The target was a bacterial Rieske domain-containing protein.

Target sequence: MSQRIKMCQVNELPAGRVVEKRIMARRVAVFNDRGTFYAIESDCKHMKASLAAGEVAEGVVTCRWHQWKYDLRTGECLGRPGMRLRTYPVEIVDDTIILVV

Starting minibinder sequence: SEELLEMYKEDGRRLIKEAEGMTPKQFAKMMKEIEPIPAAVPVFVKQLQEKDPGFLRQFIAALAAESEELHKMYSKAAQ

Predicted structure:
């Protein structure tokens, strides 16, 4: 029963840019890490700062406020087992980045 | 899938909690700005129907002024 949501075009999301949408009850951001796109809940577990304002390096997004780090592939908070953000499959169809929800 | 259904149910609970401080018109305006998941809408409608059917009815009616697409989607789910 999954649904597909268009997030943006690939050319709108070069390294260093992020797209974020509120989808039902969750904010979801798409990050570009070295040419691979990852979709993850963007409310940091600590204080709900948006991870869309965070820094991405080597498969990890770092929350700007208190430097909590999340693995973009798994959503796991580094150093805090059990604190996991939901991740979403990403598909690229005709240069459109699509979330599977 | 069981995982998707649980996500939809949790999202519905969060939306209902947000609605507790709002009129149906205010909630419709908020929902206009949110990307829907069509498959999640029936789950949410069922949850809201069980909690407050009058609010659900008024919310769906208020959607007509905000988004014809959302109004149709929620109306269908409530049938």
């Amino acid at each position: 029963m999954s649904q597909r949501i268009k997030m943006c075009q690939v050319n709108e999301l070069p390294a260093g840019r992020v797209v974020e949408k509120r989808i039902m009850a969750r904010r979801v951001a798409v990050f570009n890490d070295r040419g691979t796109f990852y979709a993850i809940e963007s409310d940091c577990k600590h204080m709900k700062a948006s991870l869309a304002a965070g820094e991405v390096a080597e498969g990890v997004v770092t929350c700007r406020w208190h430097q909590w780090k999340y693995d973009l592939r798994t959503g796991e908070c580094l150093g805090r087992p059990g604190m996991r953000l939901r991740t979403y499959p990403v598909e690229i169809v005709d240069d459109t980045i699509i979330l599977v929800v | 899938s069981e995982e998707l259904l649980e996500m939809y149910k949790e999202d519905g609970r969060r939306l209902i909690k947000e609605a507790e401080g709002m009129t149906p018109k205010q909630f419709a305006k908020m929902m206009k700005e949110i990307e829907p998941i069509p498959a999640a809408v029936p789950v949410f409608v069922k949850q809201l129907q069980e909690k407050d059917p009058g609010f659900l009815r008024q919310f769906i009616a208020a959607l007509a002024a905000e988004s014809e697409e959302l109004h149709k989607m929620y109306s269908k789910a409530a049938q």

Every structure and outcome described here was computed, and none was measured in an experiment.

## Round 1: L15M

The first replacement was L15M, made on the starting design as parent. L15, in the binder's first helix, rested against the target's loop residues M24 and A25. The model suggested that L15M severely hindered recognition of the target.

The variant could not be placed on the target reliably, so it offered no new contacts to inspect. Both side chains are hydrophobic, which suggests that leucine's branched shape mattered as well. The parent was kept.

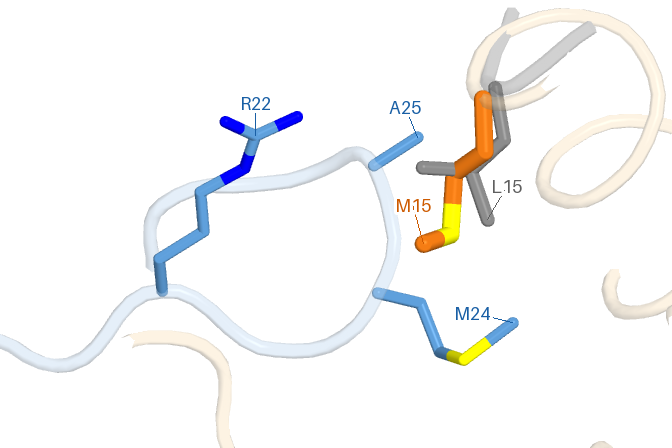
L15M beside target R22, M24 and A25, with the old side chain in gray, the new one in orange and the target's residues in blue. In every panel, a dashed line is a polar contact in that particular model; only those that persist from model to model count as bonds in the text.

## Round 2: I34R

I34R changed a binder loop residue that lay against target R22 and M24. Following this replacement, the complex was predicted to be far less stable.

No trustworthy binding arrangement emerged, and the parent stayed. Arginine probably gave up hydrophobic contact with M24 while bringing a positive charge close to that of R22.

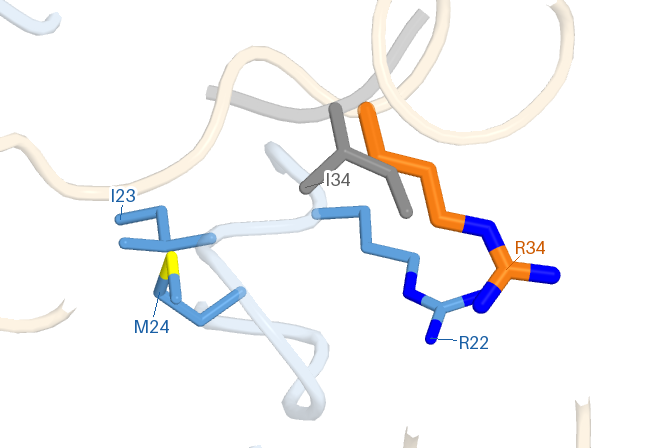
I34R overlaid on the parent's pose, with target R22, I23 and M24.

## Round 3: D11N

D11N altered a first-helix aspartate that touched target M24, A25 and R26 and formed a salt bridge with R26. When D11N was modeled, the complex was greatly destabilized.

The binder's position became uncertain, and the replacement was dropped. Asparagine is nearly the same size as aspartate but neutral, so the loss of the charge pair was the likely cause.

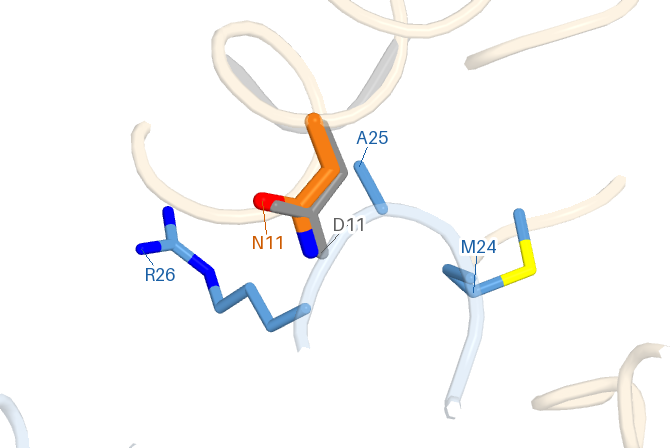
D11N overlaid on the parent's pose, with target M24, A25 and R26.

## Round 4: E35I

E35I replaced a binder loop glutamate that touched target I5 and I23 and made a salt bridge with target K21. Its backbone was hydrogen-bonded to the backbone of target R22 and M24. Taken on its own, E35I appeared to favor binding in the model.

Isoleucine kept the backbone bonds and packed against I5, K21 and I23. These strand residues present two isoleucine side chains and the hydrocarbon stem of a lysine, a surface that apparently rewarded nonpolar packing more than a charge pair. The E35I variant became the parent.

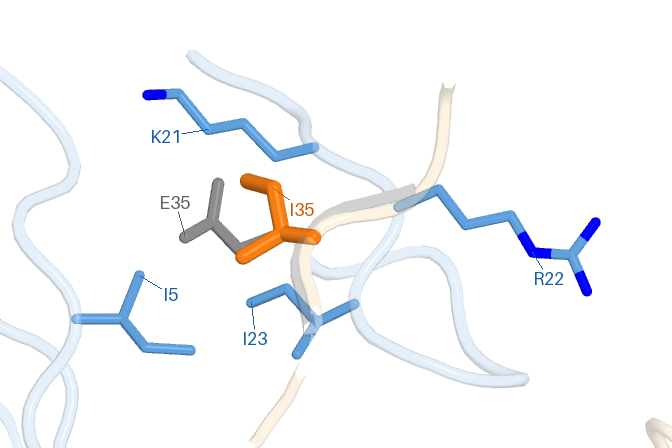
E35I among target I5, K21, R22 and I23.

## Round 5: M7R

M7R changed a first-helix methionine that leaned on target R86. The bottom line on M7R was much poorer predicted binding.

The model found no dependable placement for this variant. Methionine can lie along an arginine without an electrostatic cost, whereas a second arginine would probably be repelled. The parent was unchanged.

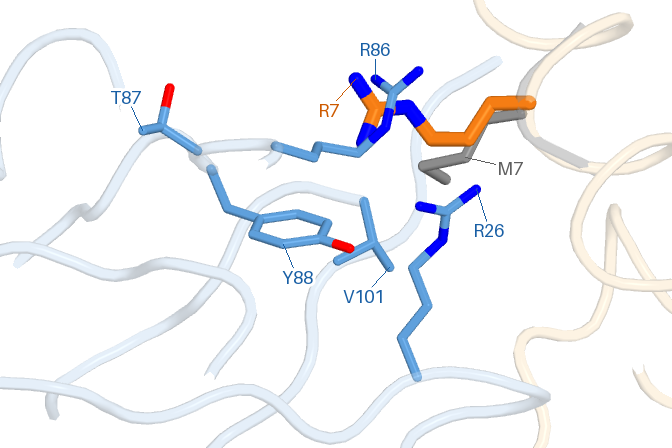
M7R overlaid on the parent's pose, with target R26, R86, T87, Y88 and V101.

## Round 6: D11G

D11G removed the binder side chain that paired with target R26 and touched M24 and A25. Against the parent, the D11G variant lost heavily on predicted affinity.

It had no reliable bound structure and was set aside. Glycine offers neither charge nor side-chain packing, and its flexibility may also have weakened the helix.

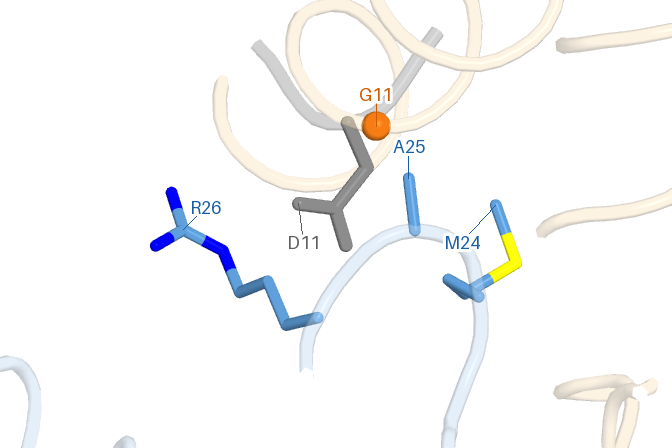
D11G next to target M24, A25 and R26.

## Round 7: A39D

A39D placed an acid in the binder's third helix, where alanine had touched target Q3. The model suggested that A39D had no appreciable effect on recognition of the target.

D39 kept that contact and added a hydrogen bond to Q3, while binder A40 came against target M24. The new bond may only have repaid the cost of drawing polar groups away from water. Extra contacts did not amount to a better design, and the parent retained A39.

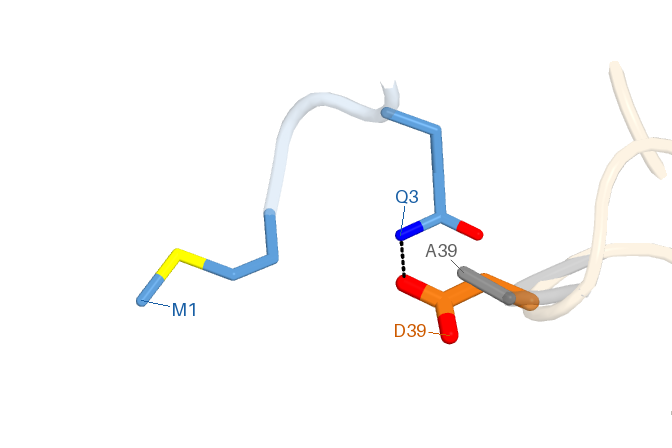
A39D with target M1 and Q3.

## Round 8: D11L

D11L put a hydrophobic side chain in place of the binder's salt-bridge partner for target R26. Following D11L, the modeled complex was far less stable.

Its geometry was too uncertain to interpret. Although leucine could in principle pack against target M24 and A25, that apparently could not substitute for the negative charge. D11 stayed.

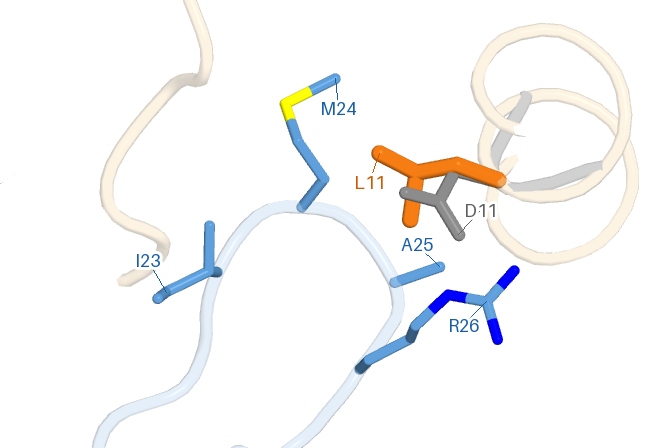
D11L overlaid on the parent's pose, with target I23, M24, A25 and R26.

## Round 9: D11V

D11V swapped the same aspartate, facing target M24, A25 and R26, for a compact nonpolar residue. When D11V was modeled, the complex was strongly destabilized.

Again no credible placement was found, and the parent was kept. Four neutral residues of differing size had now failed here, pointing to the lost charge as the common cause.

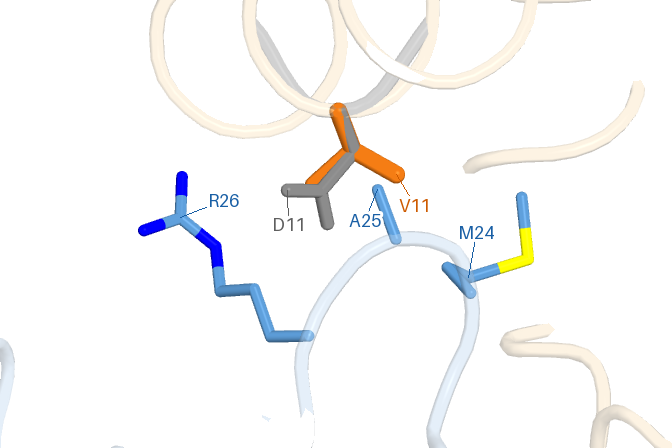
D11V overlaid on the parent's pose, with target M24, A25 and R26.

## Round 10: L15S

L15S exchanged the binder leucine lying over target M24 and A25 for a small polar residue. Taken on its own, L15S appeared to strongly disfavor binding in the model.

The variant did not settle into a convincing complex and was discarded. Serine was probably too short and polar to cover this patch. Together with L15M, the result suggested a need for both nonpolar bulk and a particular shape.

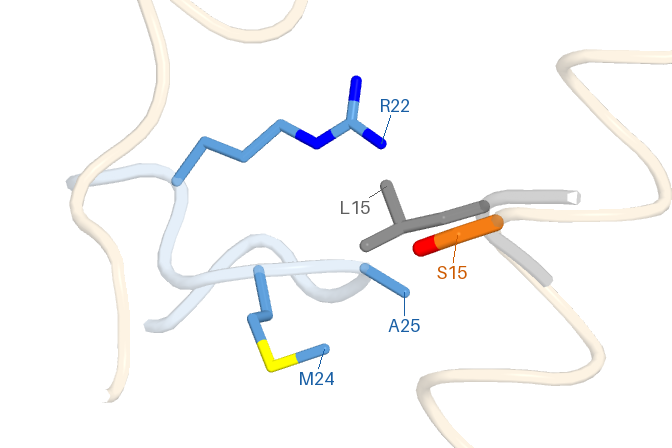
L15S near target R22, M24 and A25.

## Round 11: E18P

E18P replaced a first-helix glutamate that formed a salt bridge with target R22. The bottom line on E18P was far poorer predicted binding.

No contacts could be assigned with confidence. Proline removes the charge and also lacks the backbone NH used in helical hydrogen bonding, so either effect could have contributed. The parent kept E18.

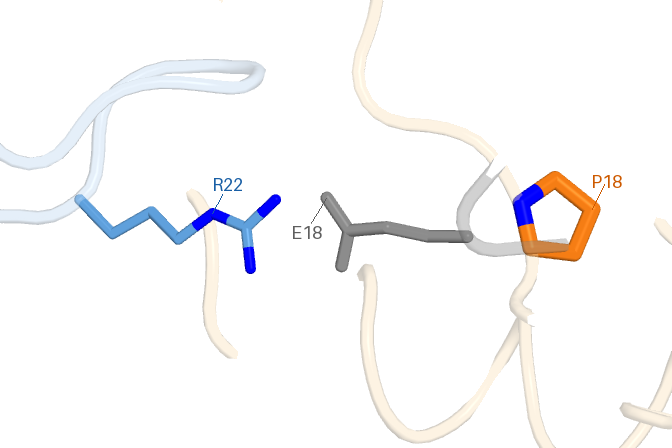
E18P overlaid on the parent's pose, with target R22.

## Round 12: E10S

E10S shortened a first-helix residue that only grazed target R26. Against the parent, the E10S variant roughly tied on predicted affinity.

S10 made a hydrogen bond to R26, but neighboring binder D11 lost its packing against that arginine. The gain and loss may have offset each other. E10S was not carried forward.

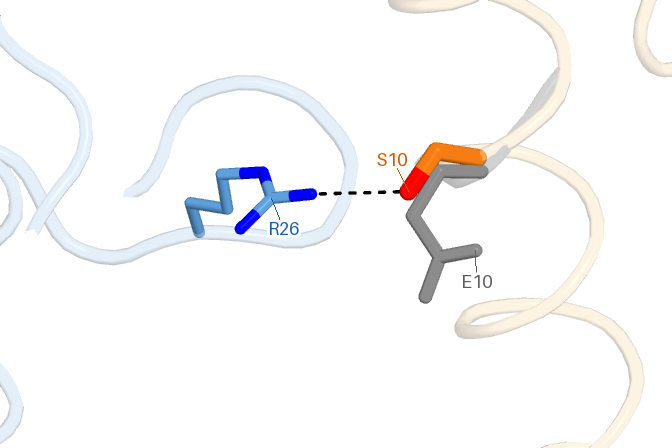
E10S beside target R26.

## Round 13: I35Q

I35Q put a neutral polar residue at the binder loop position that packed against target I5, K21 and I23. The model suggested that I35Q greatly hindered recognition of the target.

Q35 retained the backbone hydrogen bonds and touched I5 and I23, but no longer K21. Packing was also lost between binder D11 and target R26, and between binder P38 and target Q3. Glutamine offered neither isoleucine's hydrophobic surface nor glutamate's charge, which may have loosened the wider interface. I35 remained.

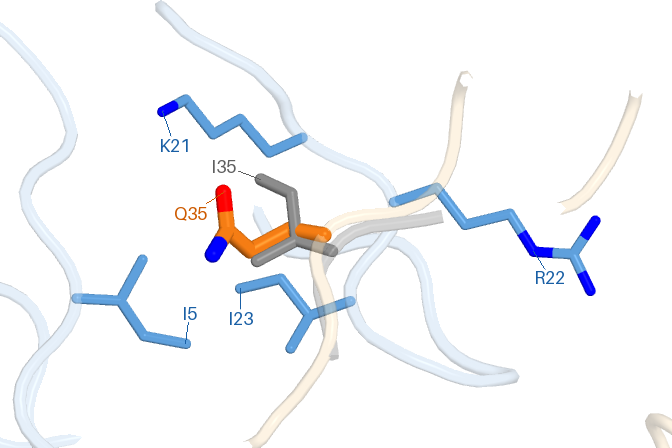
I35Q among target I5, K21, R22 and I23.

## Round 14: Y8F

Y8F removed the hydroxyl from a first-helix tyrosine that made only glancing contact with target M1, Q3 and V101. Following Y8F, the complex was predicted to be more stable.

F8 itself merely brushed V101, so its own contacts did not explain the gain. Elsewhere, binder M7 reached target R26, the backbone of binder A39 hydrogen-bonded to target Q3, and binder A40 met target M24. Losing the hydroxyl may have let the binder sit more snugly. This variant, carrying Y8F+E35I, became the parent.

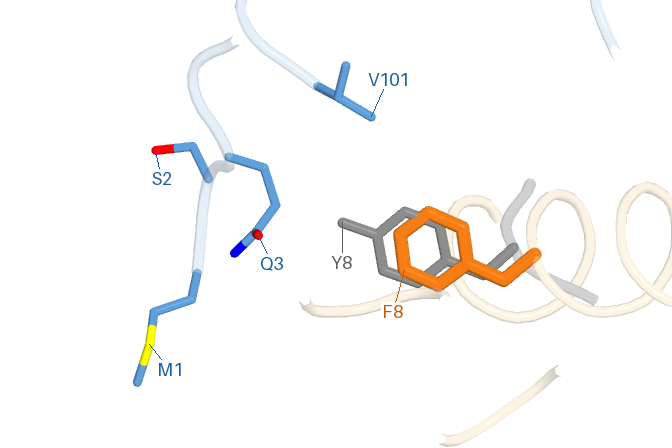
Y8F with target M1, S2, Q3 and V101.

## Round 15: E18A

E18A trimmed the binder glutamate that paired with target R22. When E18A was modeled, the complex was destabilized.

A18 made no consistent contact with the target, and a new salt bridge between binder E3 and target R86 did not make up the difference. Because alanine suits a helix, this result implicated the R22 pairing more directly than E18P had. The parent was retained.

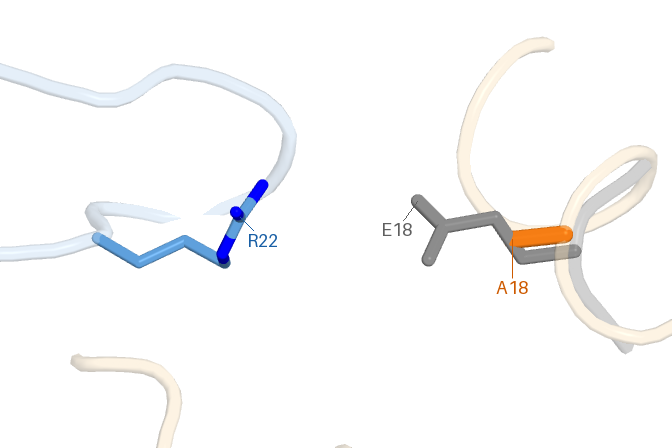
E18A opposite target R22.

## Round 16: M7E

M7E introduced a negative charge where the binder's methionine now lay against target R26 and R86. Taken on its own, M7E appeared to disfavor binding in the model.

E7 still packed against R86 and formed a salt bridge with it, but the R26 contact disappeared, as did the backbone hydrogen bond from binder A39 to target Q3. Methionine's contact with both arginines seemed worth more than a charge pair with one. M7 was kept.

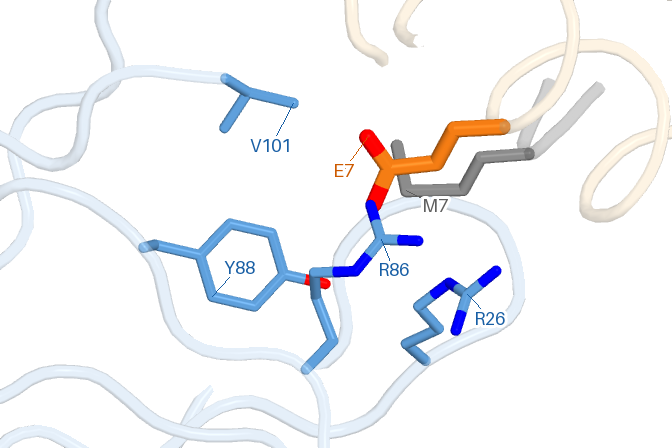
M7E near target R26, R86, Y88 and V101.

## Round 17: M7Q

M7Q replaced the same methionine, touching target R26 and R86, with a neutral amide of similar length. The bottom line on M7Q was poorer predicted binding.

Q7 touched R86 and hydrogen-bonded to it, but no longer packed against R26. Positive, negative and neutral polar residues had all fallen short here, suggesting a preference for a flexible nonpolar side chain. The parent stood.

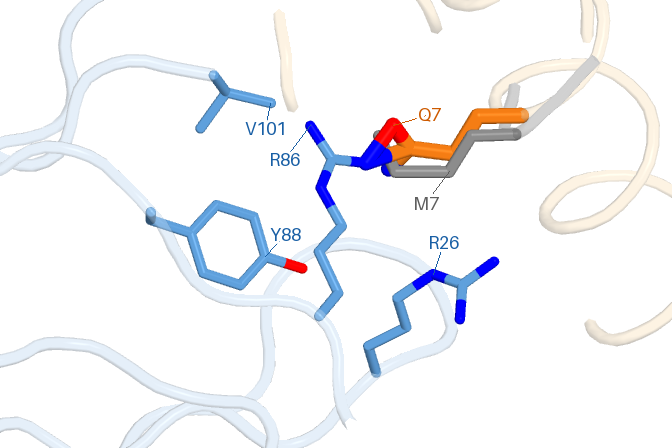
M7Q near target R26, R86, Y88 and V101.

## Round 18: I35Y

I35Y brought an aromatic ring to the binder position nestled against target I5, K21 and I23. Against the parent, the I35Y variant lost by a wide margin on predicted affinity.

Y35 kept the backbone bonds, touched K21 and I23, and hydrogen-bonded to K21. However, it lost contact with I5, and binder A39 lost its backbone bond to target Q3. The long, flat ring probably fitted this patch less well than compact isoleucine, which stayed in the parent.

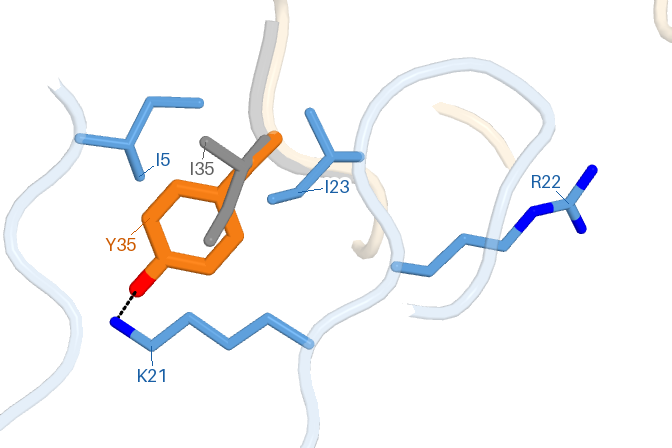
I35Y among target I5, K21, R22 and I23.

## Round 19: M30F

M30F changed a residue in the binder's second helix that scarcely reached target R22. The model suggested that M30F severely hindered recognition of the target.

F30 was just as marginal a partner for R22, and binder A40 lost its contact with target M24. These small changes did not account for so large a drop, though the rigid ring may have disturbed the binder's own packing. The replacement was not adopted.

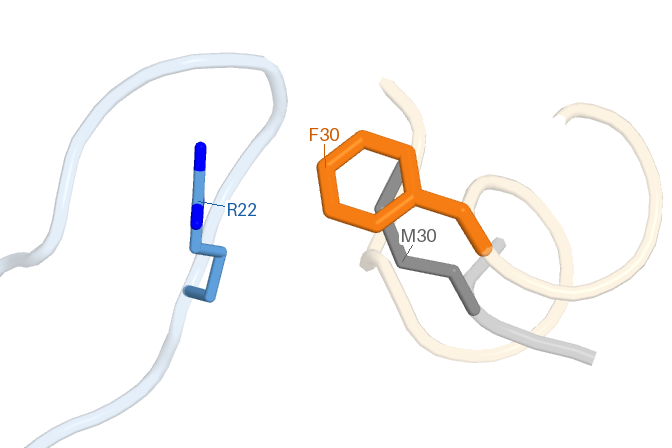
M30F beside target R22.

## The resulting design

The best design overall carried Y8F+E35I. It was predicted to bind far better than the starting design, and its interface was modeled with confidence.

Final sequence: SEELLEMFKEDGRRLIKEAEGMTPKQFAKMMKEIIPIPAAVPVFVKQLQEKDPGFLRQFIAALAAESEELHKMYSKAAQ

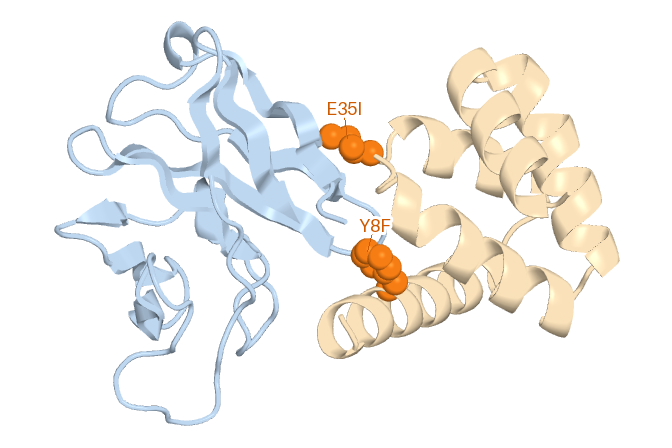
The whole final complex, with the target in pale blue, the binder in pale orange and the side chains changed by Y8F+E35I as orange spheres.

The predictions favored a binder that gripped the target's stretch from K21 to R26 with a loop and a helix. In the loop, position 35 paired its backbone with target R22 and M24 and did best with a compact, branched hydrophobic side chain against target I5, K21 and I23. Binder I34 and I37 added packing around target M24, although I37 was never varied.

Along the first helix, the predictions favored aspartate at 11 and glutamate at 18 to pair with target R26 and R22, respectively. They also favored leucine at 15 over target M24 and A25, methionine at 7 against target R26 and R86, and phenylalanine over tyrosine at 8. Binder positions 10 and 39 each tolerated the one replacement tried, without benefit.

The changes to avoid, according to the model, were removing the charge at binder position 11 or 18, placing arginine at 7 or 34 beside the target's own arginines, swapping L15 for methionine or serine, and introducing an aromatic ring at 30 or 35. At positions 7 and 35, the predictions favored well-fitted nonpolar packing even over side chains that offered a hydrogen bond or salt bridge.